Scientist: The target is a helicase associated domain-containing protein from Glutamicibacter, possibly one domain of it: MAQWVALQRNAYRKGGMSAAKIVLLDQLQGWKVDVAQQRRDGHWRNMLNAVSAYVASTGQMPRYKTYATEHEHRLGVWLHHQHQARTENTLLSWRLAALNEAAPGWRSRS

The starting binder is an antibody Fv, numbered sequentially along each chain: VH: EVKLQESGPSLVKPSQTLSLTCSVTGDSVAEDDWSWIRQFPGNRLEYMGFVNHKGNTYYNPSLKSRISITRDTSKNQYYLDLNSVTTEDTAVYYCANLLDSYWGQGTTVTVSS VL: DIELTQSPATLSVTPGNSVSISCRASQSIDDDYGQDRLFWYQQKSHESPRLLIKYAETLQSGIPSRFSGSGSGTDFTLSINSVETEDLAVYFCQQYSEHLRTFGGGTKLEIK

The two are predicted to dock like this:
């Protein structure tokens, strides 16, 4: 039961669930509450905040291929993966909006 | 398109050095982290180590006395040397860029007398 | 020294059913920002591993939506909803801490 509900919750979050199935699942109290996903989203915001602070302090986006420090590398790898997700249409819309706001120009590297 | 291709001997005798080359096209070995991974009979994967954009290396502690990873940026290649091999080193050897998920096809190396 | 324990070692399923594969880390693998550095790979016979899931939950491009990842800290799960015959493979978890990467022992998915 709990594992099956977690699978349905993940499908709902990703937008692949039919309206009819959502109505059926809404009969289960609390099925949409996902504490683990809330924690993961919080950690995602922490990484975005760290990138924003890095840009504010250095004037440039963190690099993943030619990083100077391990701190820059960790931020650069994370940002690279967000860019890949955007290009591949797997970046959640609220995450795209948050990136555009907190790290303007994050998609552009010339 | 990024392509990695392993090359080297398929048979090595015990106590010899196993030497492999990874040839990279579509990306630069002078940038990023470049890895070696091996897969034993029975499917177990073992991460062996990498060389980074500065030429610094990090090795799996279980191999640290026997392993060397080097590169030649002018040829766009990087290399694996594994010293003093035994039959337990028989495996499929992969080169890989794990951050972008590019893997070679793998090369089977058998250590046998 | 982070060890990854996968279970089960072998899993047999009828197409259309759902399965879950467990990966347990010997210690927490999240980074200083709380990001879980846990990855899932699929390996079909005579092929190199293919990345399915990065950072515990993020689906790699080109991977069918029936695959998903979940979990945090030390306990992680790869789920396959409505298994298809093409999913016959060995599945591995992999963790990345600082300079150390390790793989789980693998889970062989067999199709009945």
């Amino acid at each position: 039961m709990a594992q099956w509900v977690a699978l349905q919750r993940n499908a709902y979050r990703k937008g692949g669930m039919s309206a009819a199935k959502i109505v059926l699942l809404d009969q289960l109290q609390g099925w949409k509450v996902d504490v683990a996903q809330q924690r993961r989203d919080g950690h995602w915001r922490n990484m975005l905040n760290a990138v924003s602070a890095y840009v504010a302090s250095t004037g440039q986006m963190p690099r993943y291929k030619t990083y100077a420090t391990e701190h820059e590398h960790r931020l650069g790898v994370w940002l690279h993966h967000q860019h890949q997700a955007r290009t591949e249409n797997t970046l959640l819309s609220w995450r795209l909006a948050a990136l555009n706001e907190a790290a303007p120009g994050w998609r552009s590297r010339s | 398109e990024v392509k990695l291709q392993e090359s080297g001997p398929s048979l090595v005798k015990p106590s010899q050095t196993l030497s492999l080359t990874c040839s990279v096209t579509g990306d630069s070995v002078a940038e990023d982290d470049w890895s070696w991974i091996r897969q034993f009979p029975g499917n177990r994967l073992e991460y062996m180590g990498f060389v980074n954009h500065k030429g610094n290396t990090y090795y799996n502690p279980s191999l640290k006395s026997r392993i060397s990873i080097t590169r030649d940026t002018s040829k766009n290649q990087y290399y694996l040397d594994l010293n003093s091999v035994t039959t337990e080193d028989t495996a499929v050897y992969y080169c890989a860029n794990l951050l972008d998920s590019y893997w070679g096809q793998g090369t089977t190396v058998t250590v046998s007398s | 020294d982070i060890e990854l324990t996968q279970s089960p070692a072998t899993l047999s399923v009828t197409p259309g059913n759902s399965v879950s594969i467990s990966c347990r880390a010997s210690q927490s693998i999240d980074d200083d920002y709380g990001q879980d550095r846990l990855f899932w790979y699929q390996q079909k016979s005579h092929e190199s591993p293919r990345l399915l899931i990065k950072y515990a939950e993020t689906l790699q491009s080109g991977i069918p939506s029936r695959f998903s990842g979940s979990g945090s800290g030390t306990d992680f799960t790869l789920s396959i909803n409505s298994v298809e015959t093409e999913d016959l493979a060995v599945y591995f978890c992999q963790q990345y801490s600082e300079h150390l990467r390790t793989f789980g022992g693998g889970t062989k998915l067999e199709i009945k």

Where do they meet?

Colleague: On a mostly helical surface. The heavy chain covers the target loop from Tyr64 to Ala68, while the light chain meets helices bearing target Arg40, Met47, Arg74 and His81. None of these antibodies has been made or assayed, so structures and binding effects are all predictions.

Scientist: What does the first round, light E57T + L59M, do?

Colleague: Predicted binding is essentially unchanged, so the start remains the running best. In light CDR2, Thr57 still lies against target Arg40 but lacks glutamate's salt bridge. Light position 59 makes no lasting contact either way.

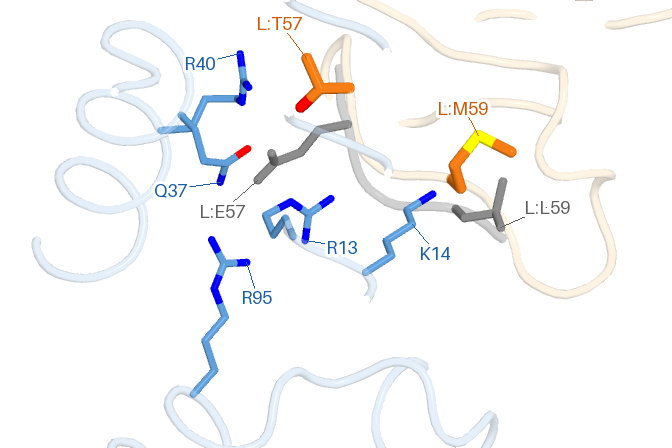
Light E57T + L59M with target residues including Arg40, showing old side chains in gray, new ones in orange and target residues in blue. Only one of the repeated predictions is pictured each time, with dashes for its possible hydrogen bonds; some don't hold up in repeat predictions, and the text doesn't count them.

Scientist: And heavy H53L + light E57D?

Colleague: That is predicted to be severely damaging and is dropped. Heavy His53, in CDR2, normally rests against target Thr66 and Tyr67 and hydrogen-bonds to the Tyr67 backbone, which a leucine side chain cannot do. Aspartate also shortens the reach toward target Arg40. The variant cannot be placed reliably, so both explanations are conjecture.

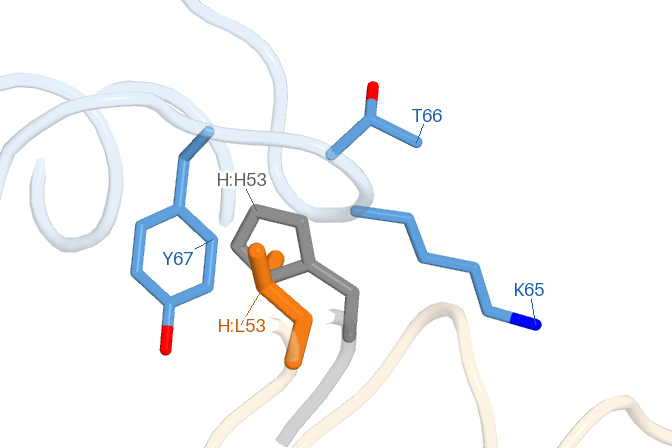
Heavy H53L with target Lys65, Thr66 and Tyr67.

Scientist: What about heavy K54V + light K54T?

Colleague: Predicted binding is reduced, and both lysines stay. Heavy Val54 loses the hydrogen bond to the target Ala68 backbone. Light Thr54, in the framework, still touches target His81 but loses the bond to Gln84. New heavy CDR3 contacts with target Tyr64 and His80 apparently don't compensate.

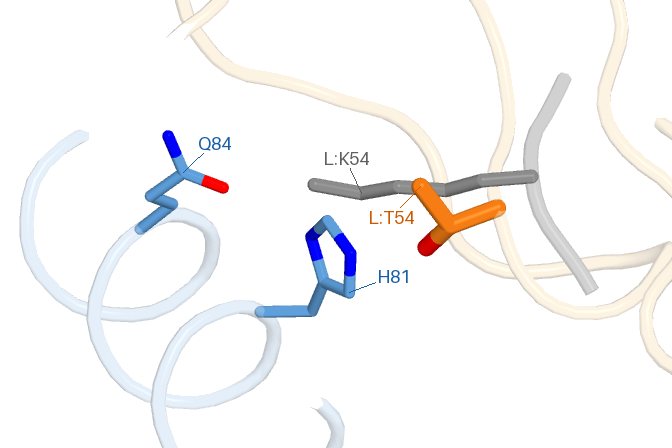
Light K54T with target His81 and Gln84.

Scientist: How does heavy K54I + light R37Q compare?

Colleague: It is predicted to be harmless, though it isn't adopted. The bond to target Ala68 goes again, while glutamine in light CDR1 removes a positive charge near target Arg74. Those effects may cancel, or the light lysine may have mattered more in the previous round.

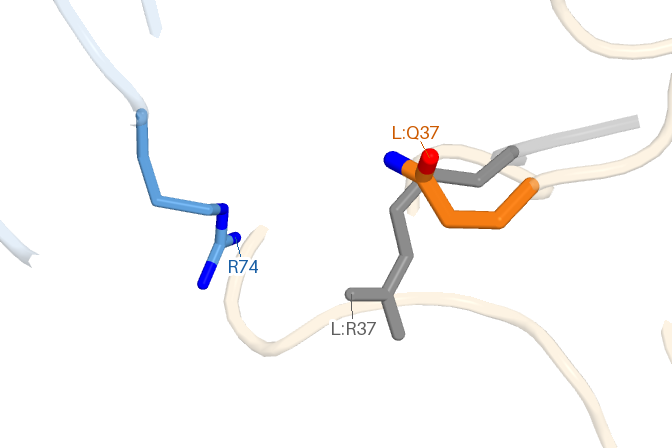
Light R37Q with target Arg74.

Scientist: What does heavy D33E do alone?

Colleague: It is expected to hurt, so aspartate stays. Either CDR1 residue only grazes target Tyr67 and His73, but neighboring heavy Asp32 loses its backbone hydrogen bond to target Lys65, which bonds to heavy His53 instead. The longer side chain may displace the loop.

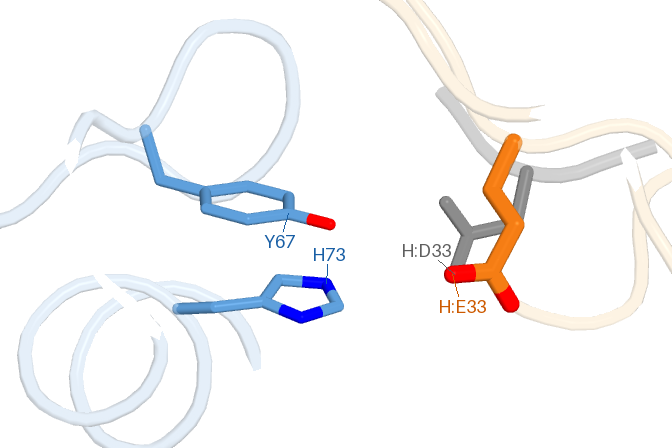
Heavy D33E with target Tyr67 and His73.

Scientist: And heavy D32G + light R37Y?

Colleague: Predicted binding is improved, making this the running best. Heavy Gly32 keeps the backbone bond to target Lys65 without needing a side chain. Light Tyr37 brushes target Met47, Arg74 and Val77, replacing a repelling charge with a neutral ring. Light Gln35 gains contact with target Trp78, and heavy Asp100 with Tyr64, although light Tyr33 loses contacts, including its bond to target His71. Charge relief may contribute, but the pair containing Gln37 offered that without a gain, and neither change here is isolated.

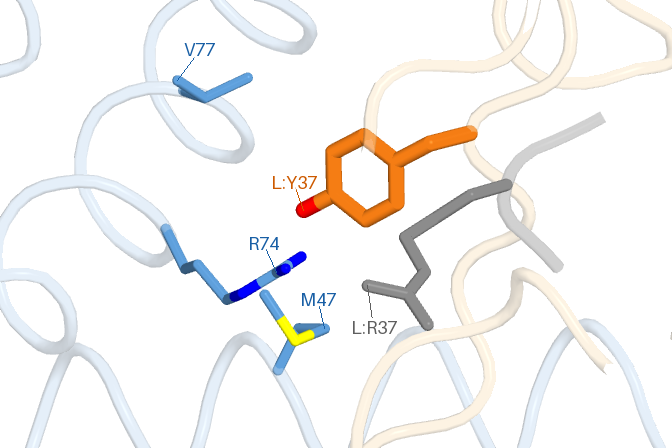
Light R37Y with target Met47, Arg74 and Val77.

Scientist: From there, what about heavy D100E + light Q35I?

Colleague: The pair is predicted to diminish binding and is set aside. In heavy CDR3, Glu100 keeps the hydrogen bond to target Tyr64 but loses the close fit against it and the bond to His80. Light Ile35 touches target Met47 instead of Trp78. Either shift could be responsible.

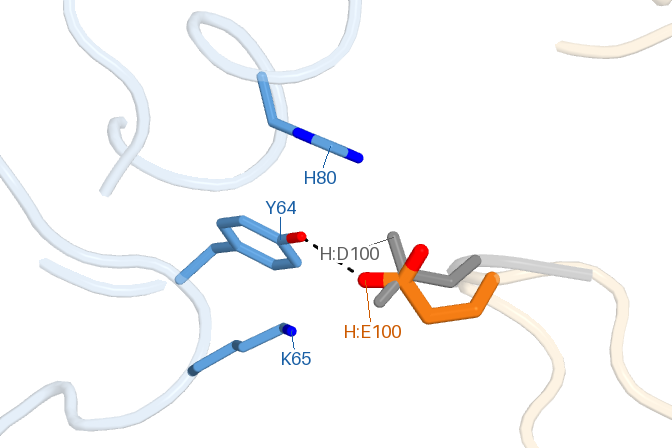
Heavy D100E with target Tyr64, Lys65 and His80.

Scientist: How does heavy L99V + light D32E fare?

Colleague: It is predicted to boost binding and becomes the running best. The smaller heavy Val99 keeps contact with target Val77 and adds Tyr64. Light Glu32 forms a salt bridge with target Arg74, where the shorter aspartate had no stable contact in the previous running best. Nearby, light Tyr37 settles against Arg74 and light Gln35 moves to target Met47. A closer fit on either chain could explain the gain.

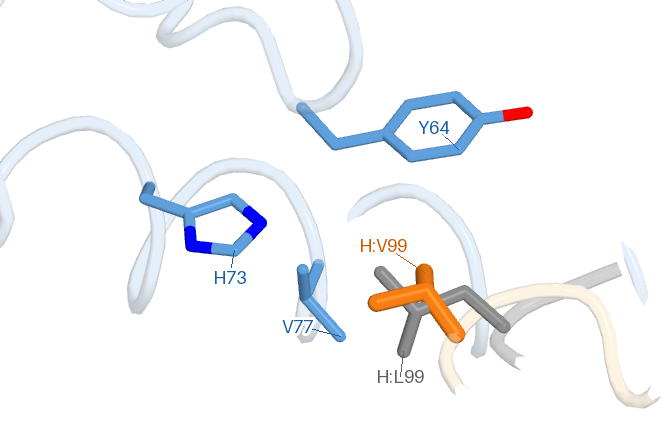
Heavy L99V with target Tyr64, His73 and Val77.

Scientist: What happens with heavy D33E + N52Y?

Colleague: Predicted binding is reduced, so neither is kept. Heavy Glu33 preserves the contacts with target Tyr67, and heavy Tyr52 bonds to that residue's backbone and leans on it. However, heavy His53 loses its hold on Tyr67, and heavy Lys54 its bond to target Ala68. The ring may crowd CDR2, though D33E was already unfavorable alone.

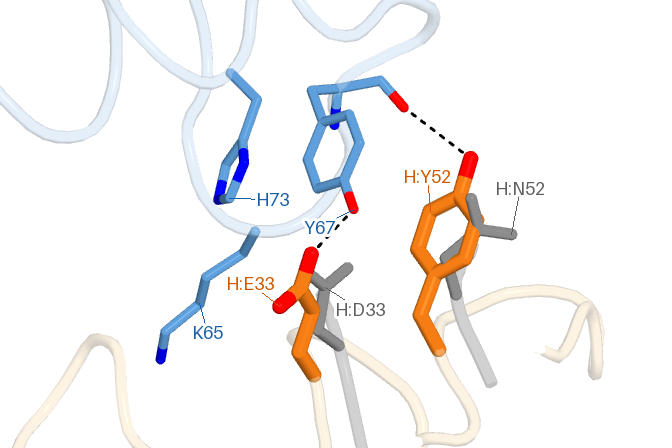
Heavy D33E + N52Y with target Lys65, Tyr67 and His73.

Scientist: And light Y33R?

Colleague: It is predicted to be harmful, and tyrosine stays. In the running best, light Tyr33 lies across target Asn46, Met47 and Ala50 and again hydrogen-bonds to His71. Arginine covers that patch and adds a backbone bond to target His43, but loses His71, while light Tyr37 loses contact with target Arg74. A positive charge probably sits poorly near that arginine.

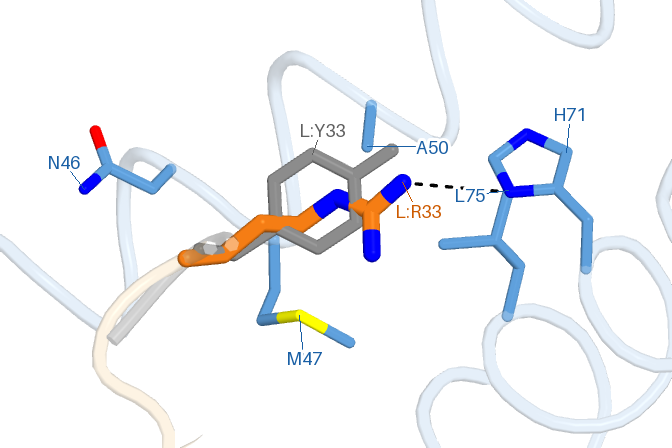
Light Y33R with target Asn46, Met47, Ala50 and His71.

Scientist: What about light Y33W + Q35K?

Colleague: Predicted binding is sharply reduced, and the running best stands. Light Trp33 spreads onto target Arg74 and Leu75 but lacks the hydrogen bond to His71. Light Lys35 still touches target Met47 while adding positive charge, and heavy Lys54 loses its bond to target Ala68. Bulk, charge or both may outweigh the broader contact.

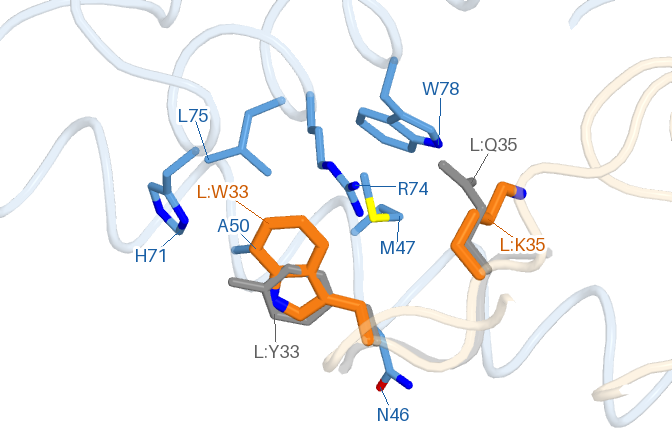
Light Y33W + Q35K with target Met47, His71, Arg74 and Leu75.

Scientist: How about light E32L + Y37F?

Colleague: That is predicted to be tolerated, without displacing the running best. Light Leu32 gives up the salt bridge to target Arg74, while light Phe37 contacts both Arg74 and Met47. Light Gln35 gains a hydrogen bond to target Trp78, as bonds to target Glu70 and Glu88 disappear. The gains may balance the losses.

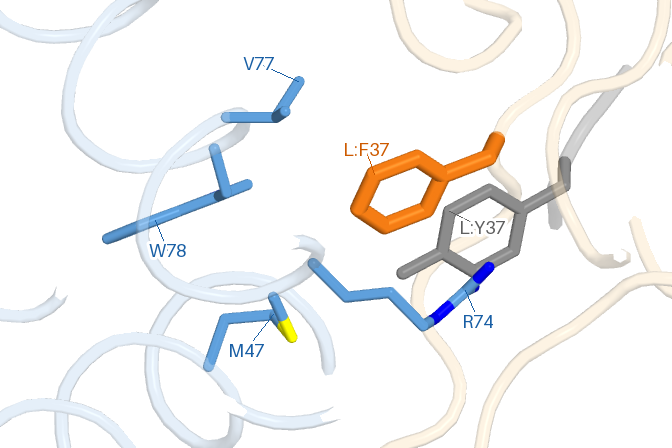
Light Y37F with target Met47, Arg74, Val77 and Trp78.

Scientist: And heavy D33Y + light S61N?

Colleague: It is expected to hurt badly and is discarded. Heavy Tyr33 lies against target Tyr67 and His73 but loses the hydrogen bond aspartate now makes to Tyr67, and heavy Asp100 loosens against target Tyr64. Light Asn61, in CDR2, keeps serine's bond to target Glu88. That points toward the heavy change, without isolating it.

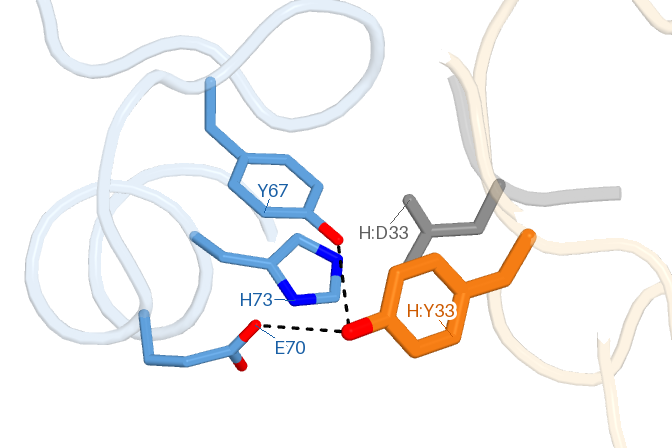
Heavy D33Y with target Tyr67, Glu70 and His73.

Scientist: What does light S61Y do?

Colleague: Predicted binding is about the same, so serine stays. The ring rests against target Glu88 instead of hydrogen-bonding to it, suggesting that this bond is replaceable.

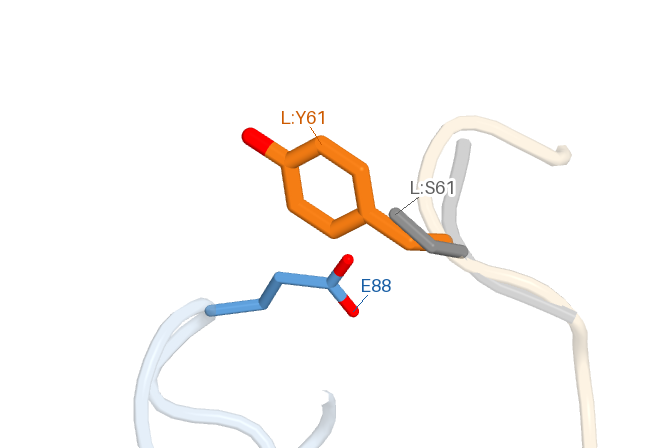
Light S61Y with target Glu88.

Scientist: And light Y55R?

Colleague: It is predicted to be advantageous and becomes the running best. In light CDR2, both tyrosine and arginine lie against target His81 and hydrogen-bond to it. The gain belongs to this change alone, but the contacts don't explain it.

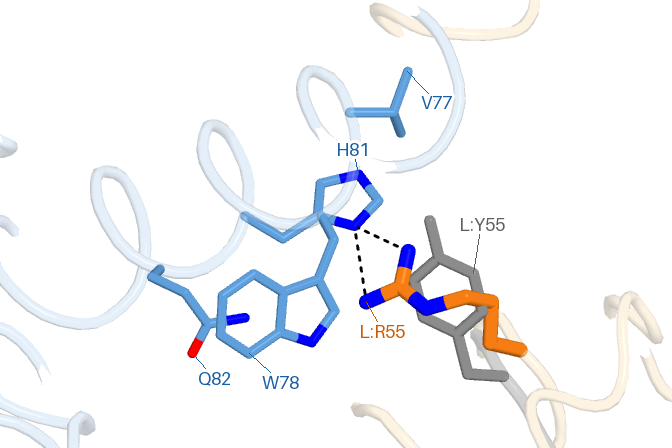
Light Y55R with target Val77, Trp78, His81 and Gln82.

Scientist: Which design is best overall?

Colleague: The one carrying heavy D32G + L99V and light D32E + R37Y + Y55R. Its predicted binding is greatly improved over the start, and its interface is modelled with confidence: VH: EVKLQESGPSLVKPSQTLSLTCSVTGDSVAEGDWSWIRQFPGNRLEYMGFVNHKGNTYYNPSLKSRISITRDTSKNQYYLDLNSVTTEDTAVYYCANLVDSYWGQGTTVTVSS VL: DIELTQSPATLSVTPGNSVSISCRASQSIDDEYGQDYLFWYQQKSHESPRLLIKRAETLQSGIPSRFSGSGSGTDFTLSINSVETEDLAVYFCQQYSEHLRTFGGGTKLEIK

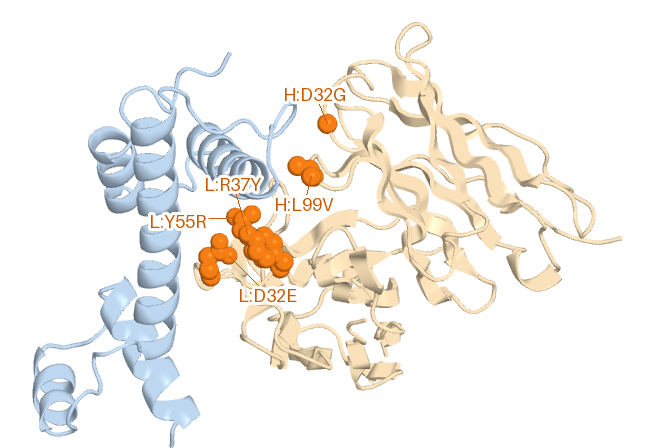
The whole final complex, with the target pale blue, the binder pale orange and side chains that differ from the start as orange spheres.

Scientist: So what does this target want from a binder?

Colleague: Along the target loop, the predictions favor compact heavy-chain residues: Gly32 bonding through its backbone to target Lys65, Asp33 at target Tyr67, and Val99 and Asp100 at target Tyr64. They also favor keeping heavy His53 bonded to the loop's backbone.

On the helices, they favor acidic and aromatic light-chain residues around target Arg74, with Asp31 and Glu32 supplying salt bridges and position 37 a ring. Light Tyr33 suits the target Met47 patch while reaching His71. At target His81, arginine is preferred to tyrosine at light 55, beside light Lys54 bonding to target Gln84. Light 57, 59 and 61 allow some variation.

The predictions argue against larger side chains at heavy 33 and arginine at light 33. Less certainly, since the changes came in pairs, they also disfavor a bulky ring at heavy 52, leucine at heavy 53, a longer acid at heavy 100, and tryptophan at light 33 with lysine at light 35.